A phenylalanine on a loop, with lysine-rich strands nearby, marks this site on the S1 motif domain of small ribosomal subunit protein bS1 from Chlamydia trachomatis serovar D. The binder is a nanobody. All structures and outcomes here are computed, and none has been measured.

Target: GSDISGVVTKITAFGAFVELQNGIEGLIHVSELSEKPFAKIEDVLSIGDKVSAKVIKLDPDHKKVSLSIK

Starting nanobody: QVQLQESGGGLVQAGGSLRLTCALSERVSDDYILGWFRQPPGKEREFVASLDLGTGIEHYTDSVKGRFTISRDNAENTLYLQMNSLKTEDTAVYYCAALNIPPGSRGPGIEYWGQGTQVTVSS

This is the structural model for those sequences.
Amino acid sequence: GSDISGVVTKITAFGAFVELQNGIEGLIHVSELSEKPFAKIEDVLSIGDKVSAKVIKLDPDHKKVSLSIK
Amino acid sequence: QVQLQESGGGLVQAGGSLRLTCALSERVSDDYILGWFRQPPGKEREFVASLDLGTGIEHYTDSVKGRFTISRDNAENTLYLQMNSLKTEDTAVYYCAALNIPPGSRGPGIEYWGQGTQVTVSS
């Protein structure tokens, strides 16, 4: 599928937020970060990382995008 | 400020069911993701299930898919976790969590956590 690029801006227990082009914020859910087990989200991503992610779902009314990097 | 309080934990035999309840102190907007995490004995807290209130997307960790169901009652400001076919490895303190995701990257989201409820699954 198509990928979109962004920069990780925040890491939470639910996943990593990613600033996308056009000012929309995406979330890479913790379950979508890696197929491999990991102890902490910080083991997979850091704030400032550039990522290429697949769009799972759009919510334009709330300017949200659900993303995956698996 | 949203406060979360879990209930419904307890001791149950393997194969049984429990329903966890998380009471939210106020109605929350569609900007929130609600979820459940658990901390097994001697291990780090791990993700169990989540529900994005804006998109309706549900996520589950692989070990609970098909057995656990997350849901909410908006009128009662309540989040649920229905846990079926429980296994001894489901033993943990279960935490309810809420994340407010402001639209348009207006600042950091705010995480709210409950104090946890113990679920013990015996063989």

Numbering is sequential along each chain, not by an antibody scheme. The starting nanobody surrounds target Phe14 with Ile33, Phe37, Ser50, Ala97 and Leu99. Each step makes changes to the parent, the best design so far.

## Step 1: CDR2 and CDR3

In p.Ser50Asn/p.Ala98Lys, the original serine packs on target Phe14 and hydrogen-bonds to His29, while the alanine only grazes Phe14. Predicted binding is greatly reduced, and the parent stays. The variant cannot be placed reliably, so its contacts are unknown. Larger side chains may crowd the space around Phe14, but neither change can be blamed individually.

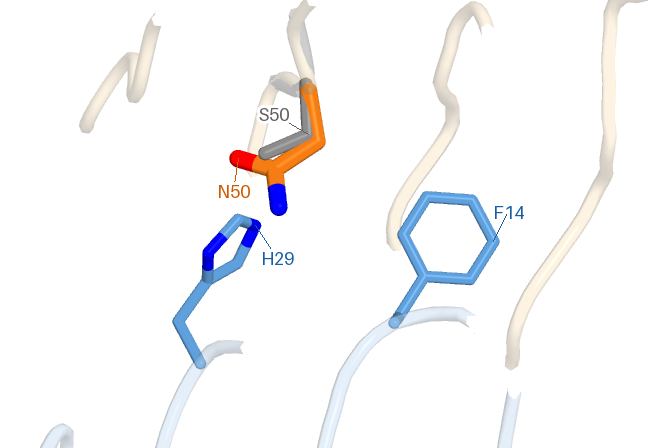
p.Ser50Asn with target Phe14 and His29, the variant overlaid on the parent's pose (old side chain gray, new orange, target blue). Throughout, dashed lines are the polar contacts of just the one model drawn; some don't hold up in repeat predictions, and the text doesn't count them.

## Step 2: two glycines

The changes p.Gly56Asn/p.Gly104Gln replace CDR2 and CDR3 residues that make no consistent target contact. Predicted binding is unchanged, and neither is kept. The new amides also find no steady partner, probably because both positions lie outside the interface.

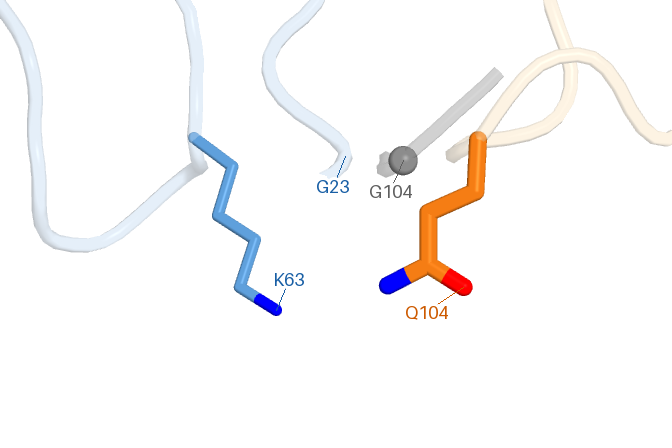
p.Gly104Gln with target Gly23 and Lys63.

## Step 3: CDR1

Before p.Asp31Glu/p.Ile33Leu, the aspartate brushes target Lys64 and the isoleucine lies against Phe14. The pair is predicted to be tolerated but is not adopted. Both contacts persist, as might be expected when charge and hydrophobic character are conserved.

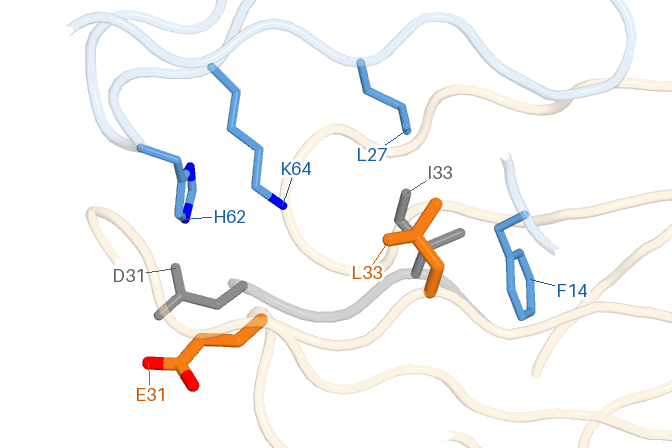
p.Asp31Glu and p.Ile33Leu with target Phe14, Leu27, His62 and Lys64.

## Step 4: positions 54 and 99

With p.Gly54Pro/p.Leu99Thr, a CDR2 glycine skimming target Asp59 and His62 is replaced, along with a CDR3 leucine packed on Thr12, Phe14 and Phe17. The modelled interaction holds steady, and the parent remains.

Pro54 grazes target Asp59 and Lys64, and Thr99 keeps Thr12 and Phe14 but loses Phe17. Binder Asp52 loses its salt bridge to Lys64. In possible compensation, binder Ile33 reaches Phe17, and Arg106 and Gly107 engage target Thr9.

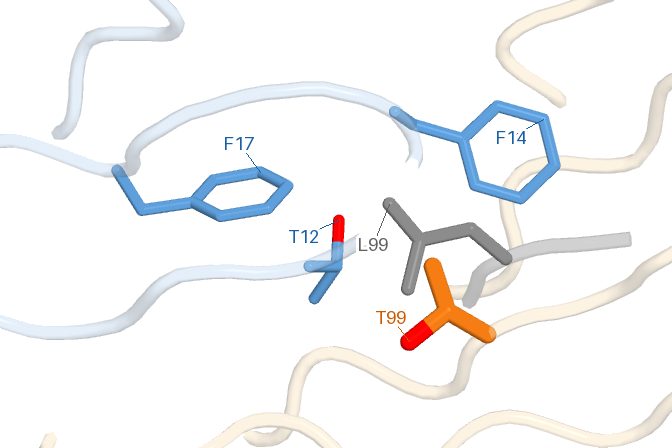
p.Leu99Thr with target Thr12, Phe14 and Phe17.

## Step 5: positions 57 and 105

The pair p.Ile57Tyr/p.Ser105Lys alters a CDR2 residue resting on target Lys57 and a CDR3 residue at the fringe of Glu25. The variant is predicted to bind about as well and is set aside. Tyrosine takes over the packing on Lys57, while the new lysine only brushes target Lys10, perhaps too lightly for repulsion to matter.

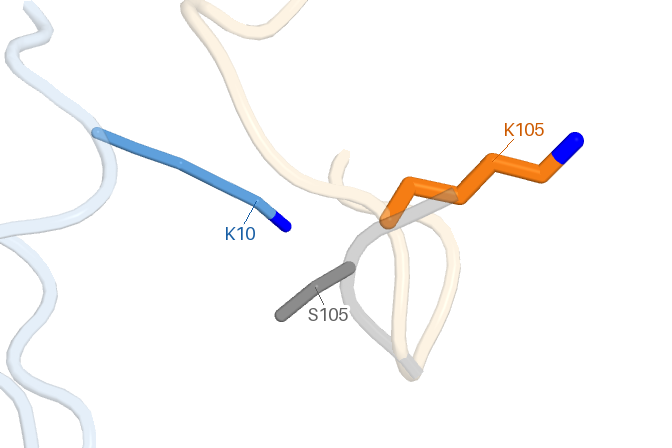
p.Ser105Lys with target Lys10, the parent overlaid on the new pose.

## Step 6: positions 59 and 102

In p.His59Leu/p.Pro102Phe, the CDR2 histidine packs on target His29 and the CDR3 proline has no steady partner. Predicted binding is unchanged, so the parent stands.

Leucine still packs on His29, suggesting that a ring is unnecessary, and Phe102 just reaches target His62. Binder Ile101 gains packing on Lys64 and Pro108 a backbone hydrogen bond to Lys10, while Thr55 leaves Asp59.

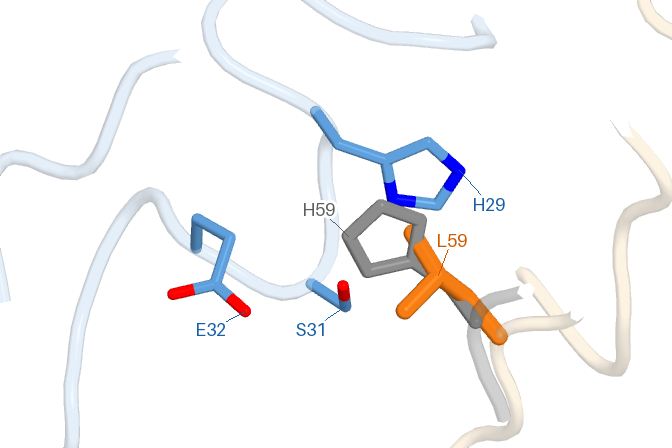
p.His59Leu with target His29, Ser31 and Glu32.

## Step 7: position 57

The single change p.Ile57Thr shrinks the side chain lying against target Lys57. It is predicted to be tolerated and is not retained. Threonine makes only a glancing contact, which suggests that this packing contributes little.

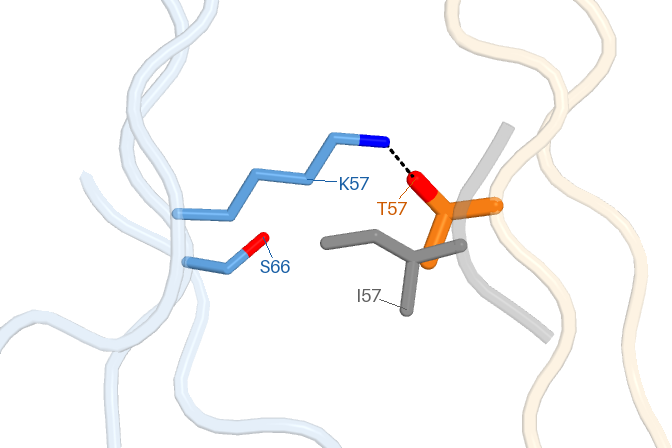
p.Ile57Thr with target Lys57 and Ser66.

## Step 8: position 99

Next, p.Leu99Gly removes the side chain covering target Thr12, Phe14 and Phe17. The modelled interaction is about as strong as before, and leucine stays.

Glycine merely grazes Phe14, but the backbone of binder Pro102, Gly107 and Gly109 now hydrogen-bonds to target Lys10, Thr9 and Ile11, respectively. CDR3 may be settling along that strand and offsetting the lost packing.

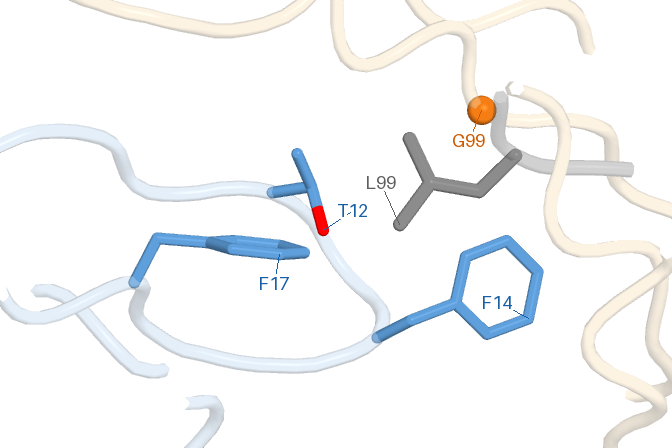
p.Leu99Gly with target Thr12, Phe14 and Phe17.

## Step 9: the start of CDR3

Both residues replaced in p.Ala97Gly/p.Leu99Ser pack on target Phe14, the leucine also on Thr12 and Phe17. Predicted binding is again unchanged, and the parent is kept.

Gly97 nearly loses Phe14, while Ser99 holds Thr12 and Phe14. Binder Ile57 leaves Lys57, but Thr55, Pro102 and Arg106 pick up target His62, Lys10 and Thr9. Loop adjustment could explain why smaller residues suffice at 99.

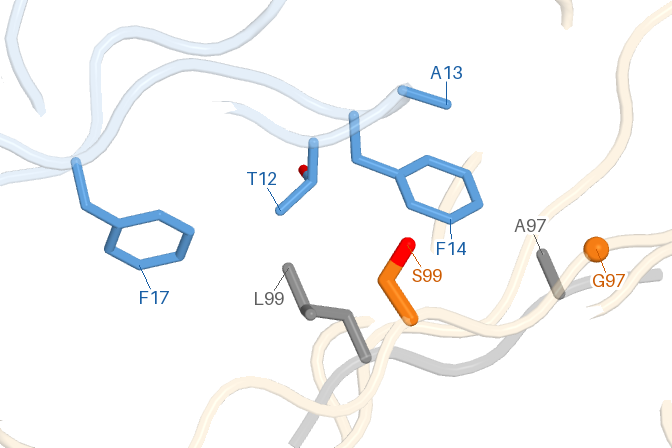
p.Ala97Gly and p.Leu99Ser with target Thr12, Ala13, Phe14 and Phe17.

## Step 10: positions 56 and 105

The changes p.Gly56Asn/p.Ser105Leu replace a glycine without steady contacts and the serine skirting target Glu25. The variant is predicted to bind no better or worse and is dropped. Asn56 remains unengaged. Leu105 hydrogen-bonds to target Lys10 through its backbone, a contact that requires no particular side chain.

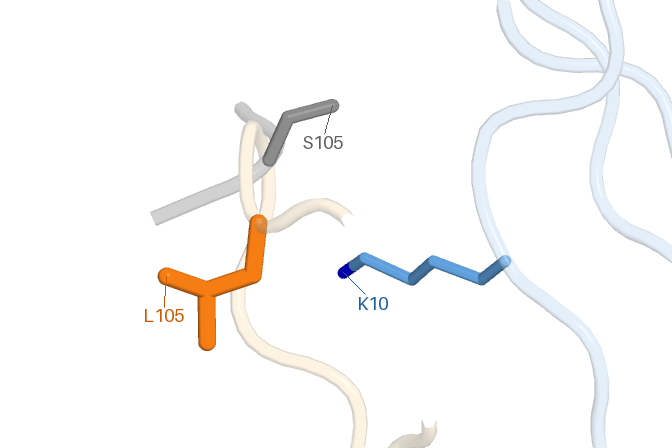
p.Ser105Leu with target Lys10, the parent overlaid on the new pose.

## Step 11: positions 55 and 101

Before p.Thr55Asp/p.Ile101Thr, the CDR2 threonine packs on target Asp59 and makes a backbone hydrogen bond to Lys57, while the CDR3 isoleucine packs on Phe17. Predicted binding is improved, and this variant becomes the parent.

Thr101 keeps Phe17 and adds a hydrogen bond to target Lys64. Asp55 sits near the like-charged Asp59, and binder Phe47 loses Ser31. The new hydroxyl or an attraction to nearby lysines may outweigh these costs, but the two changes are not tested separately.

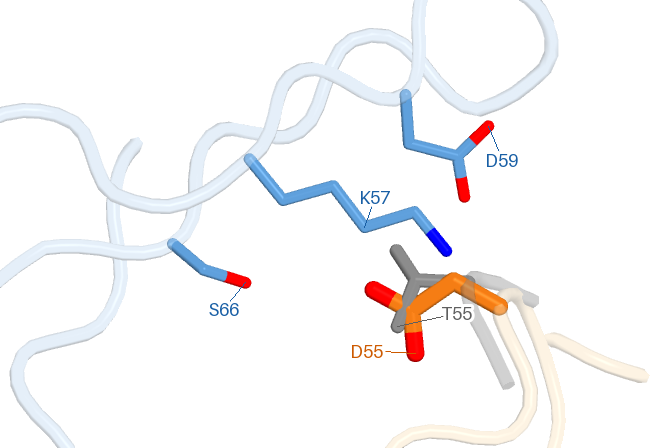
p.Thr55Asp with target Lys57, Asp59 and Ser66.

## Step 12: position 107

The change p.Gly107Glu puts an acid where CDR3 lightly touches target Lys10. The modelled interaction gets stronger, and the glutamate is carried forward. It has no steady partner, so contacts do not explain the gain. Longer-range attraction to lysines or an altered loop shape is possible.

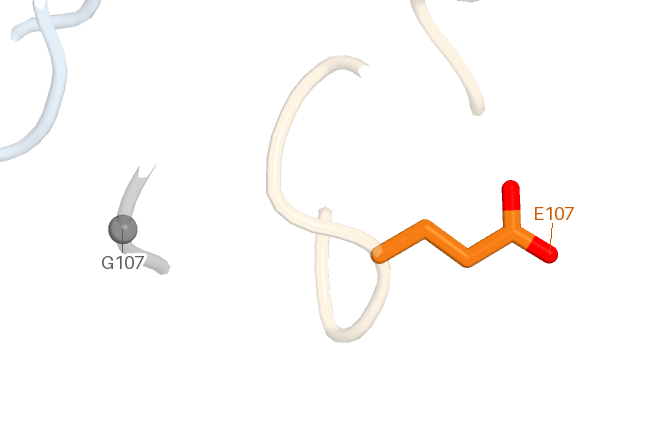
p.Gly107Glu, the parent overlaid on the new pose, with no target residue near enough to draw.

## Step 13: positions 103 and 109

In p.Pro103Gln/p.Gly109Asp, the CDR3 proline grazes target His62, and the glycine grazes Lys10, Thr12 and Phe17. The pair is predicted to be damaging and is discarded.

Asp109 does form a salt bridge with Lys10, and Gln103 brushes His62 and Lys63, but binder Asp55 stops packing on Lys57. Losing a proline and a glycine may disturb the loop by more than an ion pair repays.

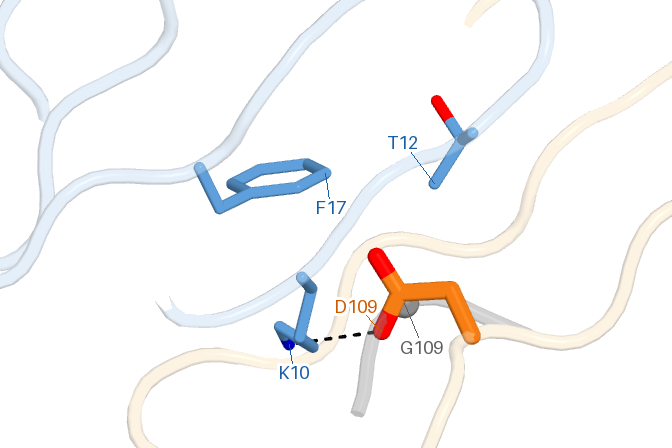
p.Gly109Asp with target Lys10, Thr12 and Phe17.

## Step 14: positions 35 and 59

With p.Gly35Tyr/p.His59Ile, a CDR1 glycine just touching target Phe14 is replaced, as is the histidine on target His29. The variant is predicted to bind far worse, leaving the parent in place.

Tyr35 packs on Phe14 and His29, and Ile59 keeps His29. Binder Glu111 and Trp113 gain Phe14, and Asp52 pairs with Lys57. However, Ile33 loses Phe14, Leu99 loses Thr12, and Glu111 loses its hydrogen bond to the Ala13 backbone. Because leucine is tolerated at 59, the likelier cause is tyrosine crowding Phe14, though it is not tested alone.

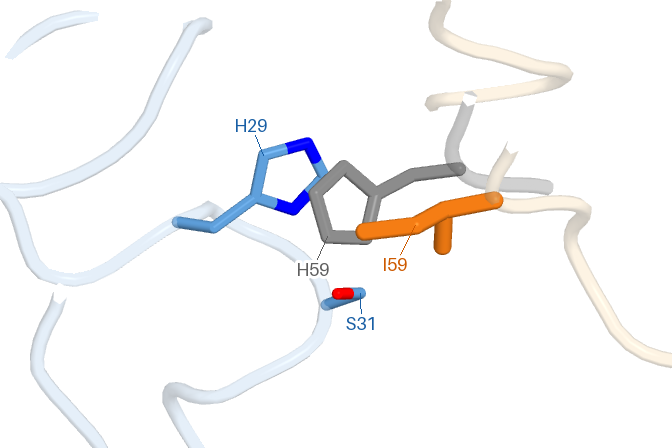
p.His59Ile with target His29 and Ser31.

## Step 15: positions 54 and 108

Before p.Gly54Ser/p.Pro108Leu, the CDR2 glycine has no steady contact in the current parent, and the CDR3 proline packs on target Lys10 and hydrogen-bonds to it through the backbone. The pair is predicted to be advantageous, and both changes are kept.

Ser54 packs on target His62 and hydrogen-bonds to Lys64, while Leu108 trades Lys10 for Phe17 and Glu25. A hydroxyl suits the lysine and an aliphatic chain suits the phenyl ring, so either or both may help.

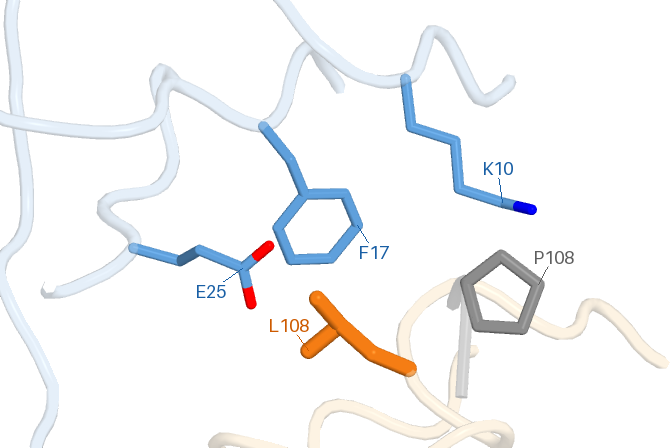
p.Pro108Leu with target Lys10, Phe17 and Glu25.

## Step 16: position 55

The change p.Asp55Tyr removes an aspartate that by now packs on target Lys57 and forms a salt bridge with it. The modelled interaction gets weaker, so aspartate stays.

Tyrosine packs on target Lys57 and Asp59 but cannot supply the charge, which plausibly explains the loss. Binder Asp52 also loses its salt bridge to Lys64, which Asp31 and Thr101 engage instead, and Leu108 leaves Glu25.

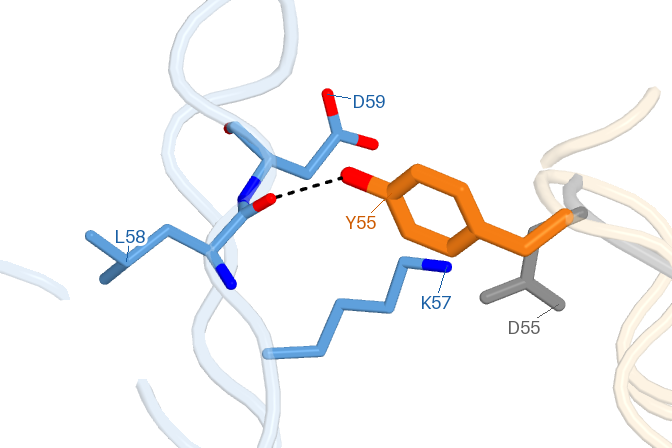
p.Asp55Tyr with target Lys57, Leu58 and Asp59.

## Step 17: position 30

The CDR1 change p.Asp30Ser neutralizes a residue at the edge of target His62. Predicted binding is unchanged, and the parent is retained. Serine makes the same faint contact, suggesting that this charge matters little.

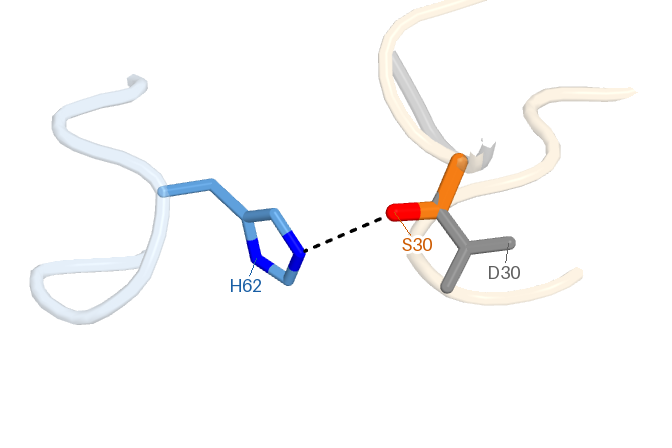
p.Asp30Ser with target His62.

## The resulting design

The best design comes from step 15 and carries p.Gly54Ser/p.Thr55Asp/p.Ile101Thr/p.Gly107Glu/p.Pro108Leu. It is predicted to bind far better than the starting nanobody, with a confidently modelled interface.

Final nanobody: QVQLQESGGGLVQAGGSLRLTCALSERVSDDYILGWFRQPPGKEREFVASLDLSDGIEHYTDSVKGRFTISRDNAENTLYLQMNSLKTEDTAVYYCAALNTPPGSRELGIEYWGQGTQVTVSS

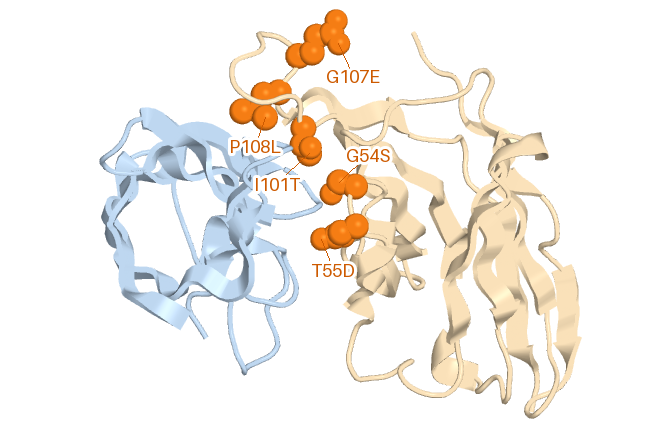
The final complex, with the target pale blue, the binder pale orange and the changed side chains as orange spheres.

## What the predictions favor

The predictions favor an uncrowded pocket for target Phe14, lined by binder Ile33, Phe37, Ala97, Leu99 and Ser50, which also hydrogen-bonds to His29. Binder Phe47 and His59 pack on His29, while Glu111 and Trp113 hold Ala13. Thr101 and the hydrophobic Leu108 join Leu99 on target Phe17.

Toward the target's lysines, they favor short acidic or hydroxyl side chains in CDR2: Asp55 for Lys57, and Asp52 and Ser54 for Lys64. Glu107 is favored without a direct partner. Binder positions 30, 56, 57, 99 and 105 accept substitutions with little predicted effect.

The changes to avoid are tyrosine at 55, the pair Gln103 and Asp109, and above all the pairs that add bulk beside Phe14: Asn50 with Lys98, and Tyr35 with Ile59.